An exposed tryptophan, sitting in a loop and flanked by greasy neighbours, is the landmark of this site. It belongs to the bacterial molybdopterin synthase sulfur carrier subunit, a small protein that carries sulfur for building the molybdenum cofactor. The binder is a three-helix minibinder of 69 residues. Structures and outcomes alike are computed, not measured: each effect on binding is predicted by scoring an interface that a model generated.

Target: MNRVIIELWLWLGNELQGDFESPSLMRSFREEKIEEGTNIRQLLDLLARRYPPLARVVFDLEAQRLHPYVVLNYNGSVISPYVVYDQVLQDGDKITVLPMYMGG

Starting binder: SEEFEKMTRRVVNKMLSKIRKFGDKKIKKELEERARDILKNMRSYSMMEALKKQDSLDMKVRKYYRENQ

The tryptophan is W11. Around it lie W9, L98, P99 and Y101, with M26, S24 and the positively charged R27 close by. The binder covers them with helices 1 and 3. Every substitution below is in the binder, and each mutant is compared with the running best, which at first is the starting design.

Problem: Can helix 1 take F4K and V11I while helix 3 takes M59Y and R62Y?

Solution: This mutant scores far below the running best, and its modelled interface can't be trusted. Before, F4 and V11 lie against the target's W11, M59 covers P23, and R62 hydrogen-bonds to N14 beside S24. One likely factor is F4K, which swaps a greasy ring for a charge. The start stands.

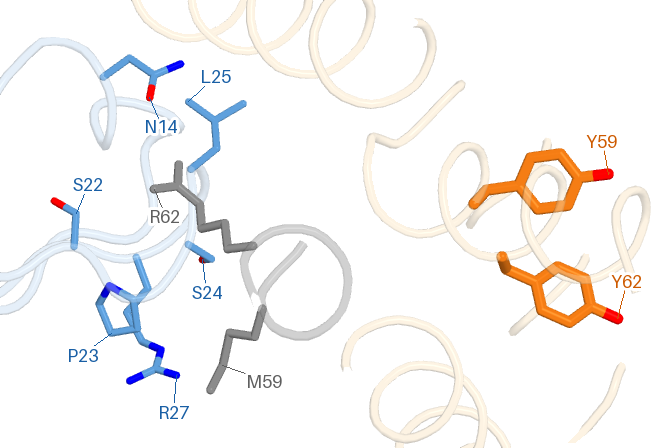
Close-up of R62Y and M59Y laid onto the earlier design's pose, with old side chains gray, new ones orange and target residues, including N14, P23 and S24, blue. Only one of the repeated predictions is pictured each time, with dashes for its possible hydrogen bonds; the text goes by what most predictions agree on, which may be fewer bonds.

Problem: What if position 4 keeps an aromatic ring but a larger one, F4W, alongside M47Q at the start of helix 3?

Solution: The pair is expected to hurt badly, and again no reliable interface emerges. F4 had been resting on W11 and M47 on P99. Perhaps the bulkier ring fits poorly, or the polar glutamine suits P99 less than methionine did; the two aren't separated. The start remains the running best.

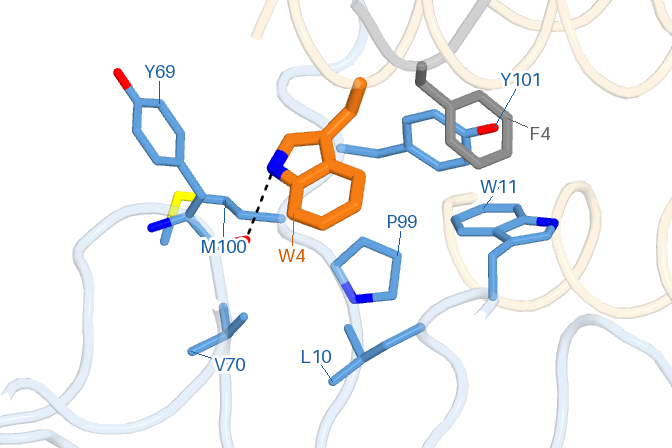
Close-up of F4W near the target's W11, P99 and Y101.

Problem: Would more aromatic surface help, with M7W on helix 1 and M47F, M48Y and R62L on helix 3?

Solution: Predicted affinity falls steeply, and the model settles on no dependable pose. The methionines had covered W11, P99, W9 and L98, while R62 bonded to N14. Three large rings may overcrowd the site, and leucine cannot replace arginine's hydrogen bond. The start is kept.

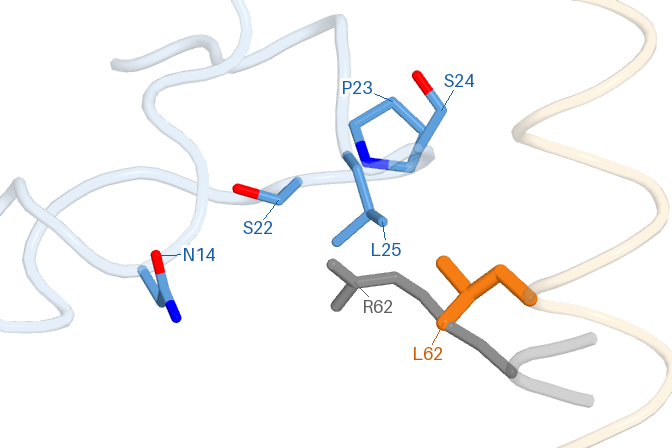
Close-up of R62L near the target's N14, P23 and S24.

Problem: What do E3Q on helix 1 and M47P on helix 3 do together?

Solution: Very little: predicted affinity is about level with the running best, so the start is kept. Position 3 has no steady contact before or after. At position 47, methionine sits on P99, whereas proline sits on Y101. One greasy contact seems to stand in for another.

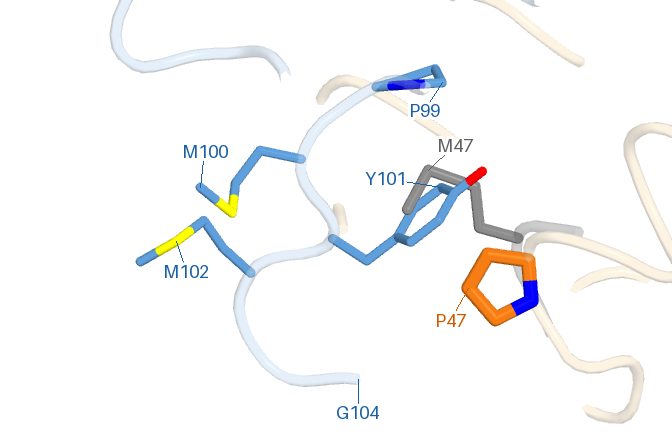
Close-up of M47P near the target's P99 and Y101.

Problem: What if that same pair, E3Q and M47P, is joined by M7K on helix 1 and V61I on helix 3?

Solution: This mutant scores above the running best and replaces it, so all four substitutions carry forward. P47 again lies on Y101, and K7 still lies along W11, as M7 did. Position 61 touches nothing steadily. Since the first pair alone changed little, the gain probably comes with M7K, V61I or both, though the contacts don't say how.

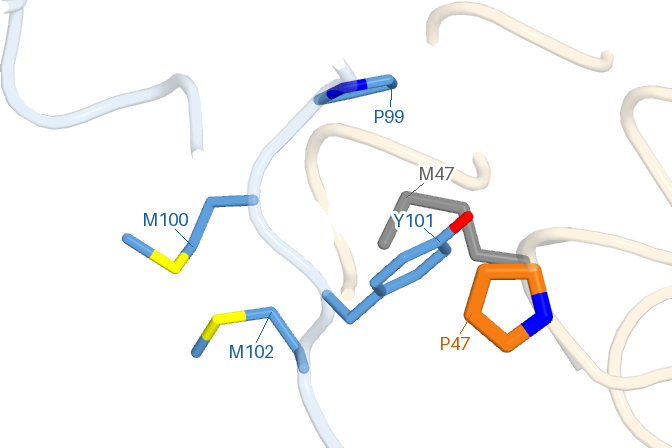
Close-up of M47P near the target's P99, Y101 and M102.

Problem: Can two contact residues be enlarged, M15F on helix 1 and D55E on helix 3?

Solution: Yes, the pair is predicted to stabilize the complex, and both substitutions join the running best. F15 stays on M26, where M15 was. E55 keeps the salt bridge with R27, the hydrogen bond to S24 and the contact with W9, and now also packs against S24. Glutamate's extra length may help it reach, but M15F could share the credit. Elsewhere, R43's backbone gains a hydrogen bond to Y101, and R62 loses its bond to N14.

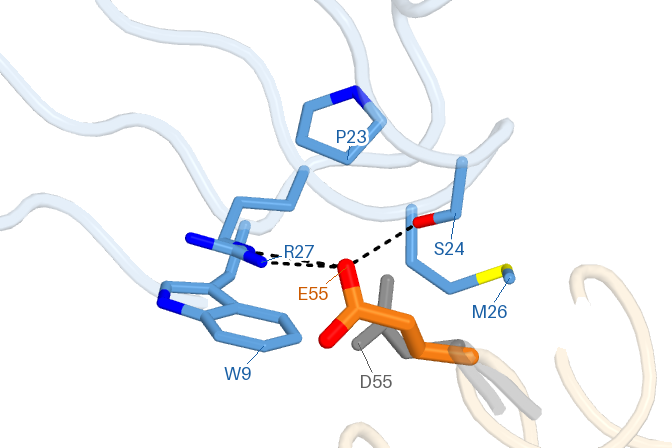
Close-up of D55E near the target's W9, S24 and R27.

Problem: Does charge matter at K40N on helix 2 and K52E on helix 3?

Solution: Apparently not much, as this mutant scores level with the running best, which stays. Position 40 has no steady contact, and position 52 only grazes W9 with either side chain. R43's backbone bond to Y101 disappears without visible cost, which suggests that it contributes little.

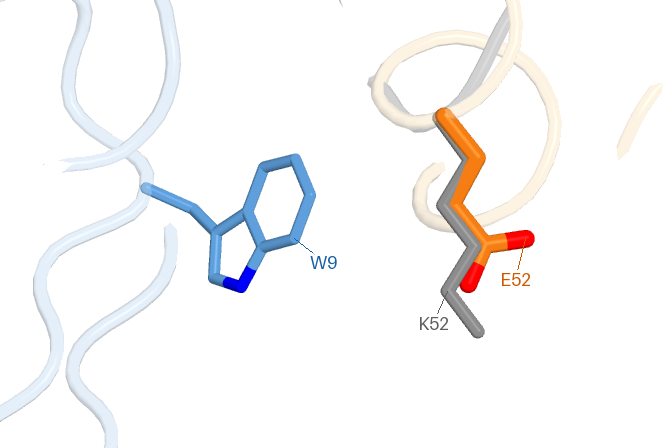
Close-up of K52E near the target's W9.

Problem: How does the interface respond to F4M and K7I on helix 1 with P47N and E55D on helix 3?

Solution: The combination is expected to reduce affinity greatly, and its predicted interface is unreliable. In the running best, F4 touches W11, P99 and Y101, K7 lies on W11, P47 on Y101, and E55 grips R27 and S24. Losing the aromatic ring at position 4 is one plausible cause among four. Nothing carries forward.

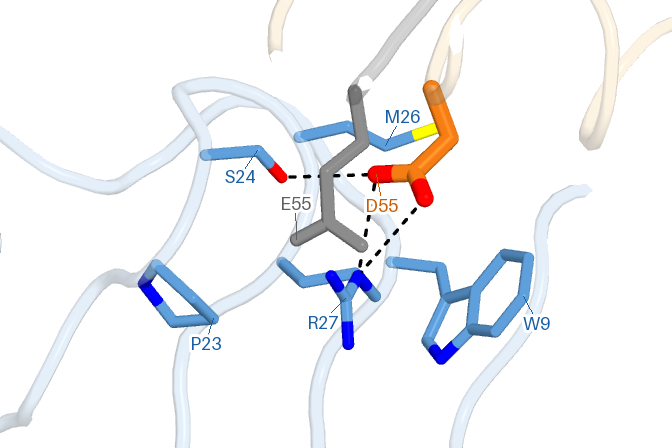
Close-up of E55D near the target's W9, S24 and R27.

Problem: Can the binder accept M42F on helix 2, Y45F in the following loop, and K52D and Q54R on helix 3?

Solution: It scores far below the running best, with no pose worth trusting. M42 bonds to Y101 through its backbone, Y45 and K52 make only marginal contact, and Q54 hydrogen-bonds to W11 while covering M26. Q54R is a reasonable suspect, since it brings a bulky charge to a greasy neighbourhood. The running best is unchanged.

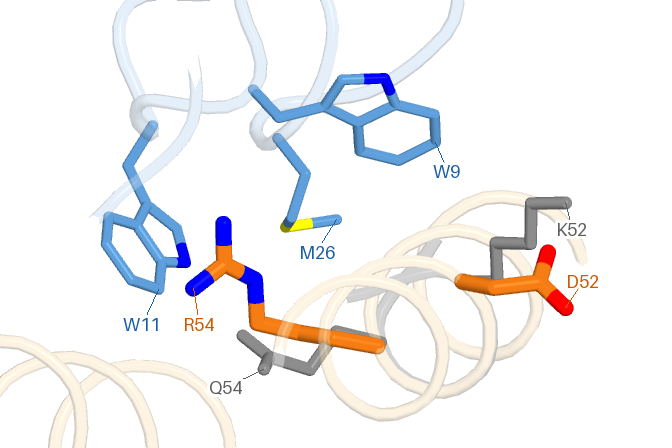
Close-up of K52D and Q54R laid onto the earlier design's pose, near the target's W9, W11 and M26.

Problem: Helix 3 alone now changes, through P47M, K52Q, Q54M and E55D. Does it still hold?

Solution: Predicted affinity drops sharply and confidence in the interface goes with it. P47 had covered Y101, Q54 had bonded to W11, and E55 had paired with R27. Methionine at 54 cannot make glutamine's side-chain hydrogen bond, which may matter, but four substitutions moved together. The running best stays.

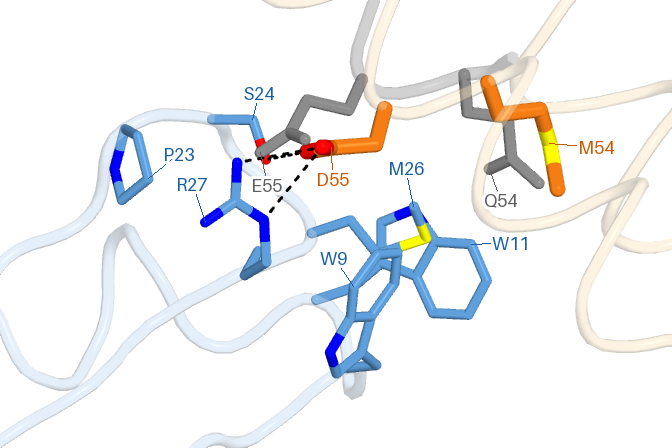
Close-up of E55D and Q54M near the target's W11, S24 and R27.

Problem: What happens with K7Q on helix 1 and Q54M, E55I and R62N on helix 3?

Solution: The mutant is predicted to destabilize the complex strongly, and the binder shifts on the target. I55 keeps only W9, giving up the salt bridge with R27 and the bond to S24, while M54 loses W11 and just brushes M26. Q7 moves from W11 to Y101, and F4 comes off W11 and P99. N62 still bonds to P23's backbone, and new contacts with L25 don't compensate. An uncharged side chain facing R27 is a likely part of the trouble. The running best holds.

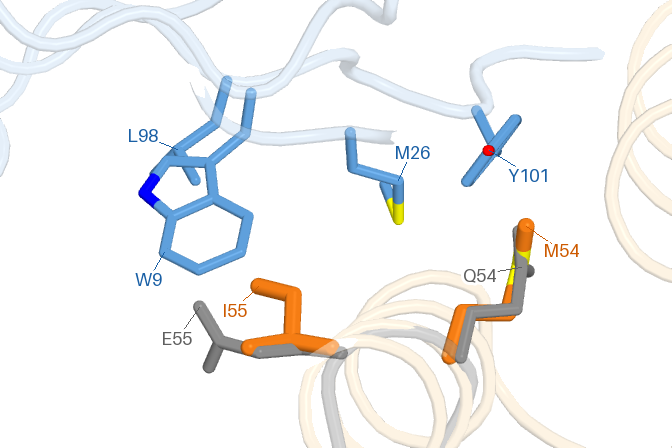
Close-up of E55I and Q54M, with the old binder laid onto the new pose, near the target's W9, M26 and L98.

Problem: Do two lysines away from the interface matter, K6A on helix 1 and K25S on helix 2?

Solution: Predicted affinity barely moves, so the running best stays. Neither position has a steady target contact before or after, which fits the result. R43's backbone bond to Y101 is lost here too, again at no apparent cost.

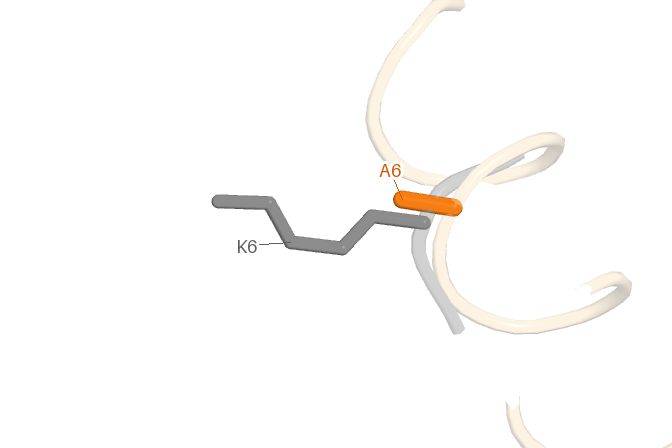
Close-up of K6A, with no target residue close enough to be drawn.

Problem: Can the core of helix 3 be rebuilt with L51Y, Q54K and D58N, plus Q3N on helix 1?

Solution: This is expected to hurt severely, and the model gives no convincing interface. L51 had nestled among W9, W11 and P99, Q54 had bonded to W11, and D58 had bonded to L25's backbone; Q3 only skimmed Y69. The larger, more polar tyrosine may not suit L51's greasy pocket. The running best survives.

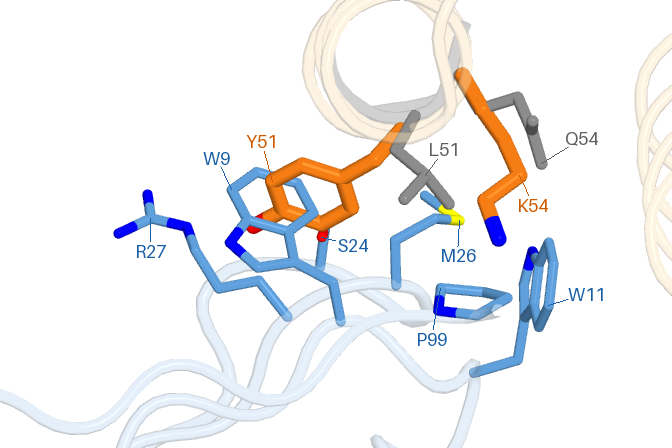
Close-up of L51Y and Q54K laid onto the earlier design's pose, near the target's W9, W11 and P99.

Problem: What if only two helix 3 contacts shrink, P47A and E55D?

Solution: Even so, the mutant scores far below the running best. A47 remains on Y101, and D55 keeps its salt bridge with R27 and its bond to S24, but it no longer packs on W9. F4 also leaves P99, and D58 leaves M26. The shorter acid may cover less surface, though P47A clouds the verdict. Neither substitution is kept.

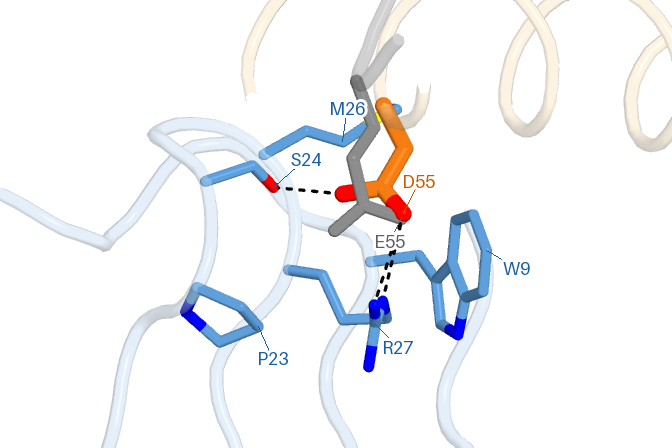
Close-up of E55D near the target's W9, S24, M26 and R27.

Problem: How do Q3K, F4A and K7E on helix 1 combine with D58E on helix 3?

Solution: Predicted affinity falls heavily, and no credible pose remains. F4 had spanned W11, P99 and Y101, K7 had lain on W11, and D58 had held L25's backbone. Alanine is far smaller than phenylalanine, so F4A probably leaves W11 poorly covered. The running best is retained.

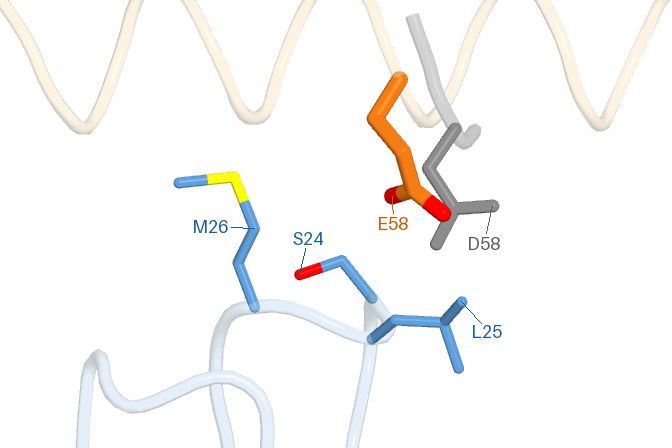
Close-up of D58E near the target's S24, L25 and M26.

Problem: Is there room for T8L on helix 1 and M42D on helix 2?

Solution: The pair is expected to reduce affinity by a large margin, with an untrustworthy interface. T8 barely meets W11, and M42 reaches Y101 only through its backbone, so the contacts don't explain so large a loss. The running best stands.

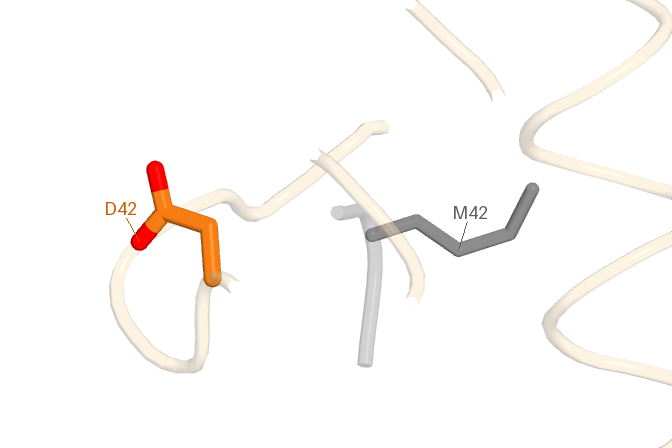
Close-up of M42D laid onto the earlier design's pose, with no target residue close enough to be drawn.

Problem: Would S44P near the end of helix 2 and D58Y on helix 3 be accepted?

Solution: They are predicted to destabilize the complex strongly, and the modelled interface loses its reliability. S44 has no steady contact, but D58 packs on S24 and M26 and bonds to L25's backbone. Tyrosine is much larger and lacks aspartate's charge, a plausible problem, though S44P may contribute. The running best is unchanged.

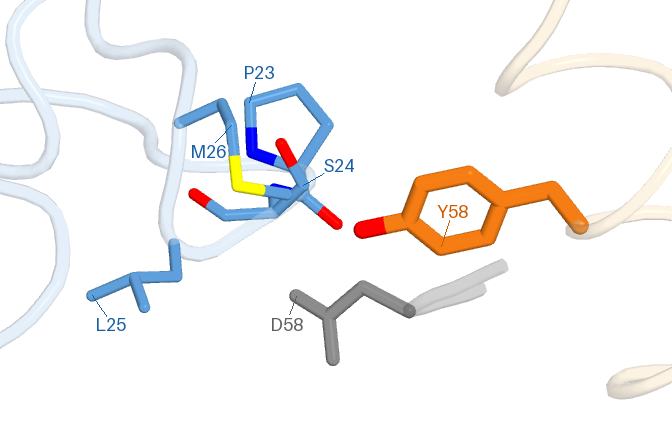
Close-up of D58Y laid onto the earlier design's pose, near the target's S24, L25 and M26.

The overall best is therefore the starting design with E3Q, M7K, M15F, M47P, D55E and V61I. It is predicted to score far above the start, with a confident modelled interface.

Final binder: SEQFEKKTRRVVNKFLSKIRKFGDKKIKKELEERARDILKNMRSYSPMEALKKQESLDMKIRKYYRENQ

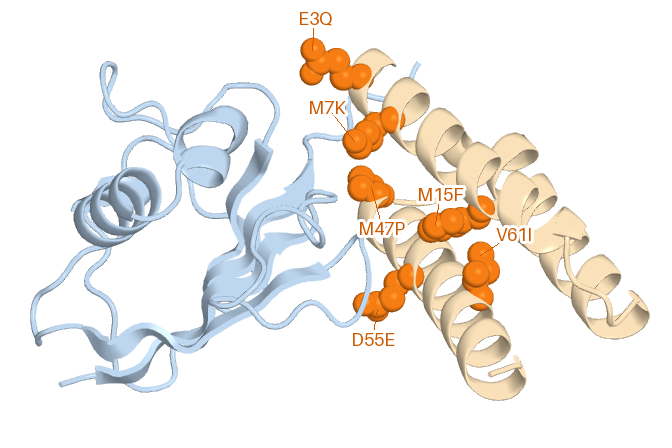
The whole final complex, with the target pale blue, the binder pale orange and the side chains that differ from the start shown as orange spheres.

What does this target want from a binder? The predictions favor greasy cover over W11 and its neighbours: phenylalanine at 4, leucine at 51, and a side chain at 7 that can lie along W11, where lysine serves well. Lysine, tryptophan, methionine and alanine at 4 all appear in mutants that fall far behind. Beside this patch, the predictions favor an acid at 55 to pair with R27, with glutamate looking better than aspartate, although other substitutions always came along. They also favor keeping glutamine at 54, which bonds to W11, and aspartate at 58, which bonds to L25's backbone; every replacement tried there sits in a losing group. Position 47 accepts methionine or proline, and position 52 is tolerant, at least of glutamate. What to avoid, by these predictions, is an uncharged side chain facing R27, oversized rings crowded around the tryptophans, and several contact residues changed at once.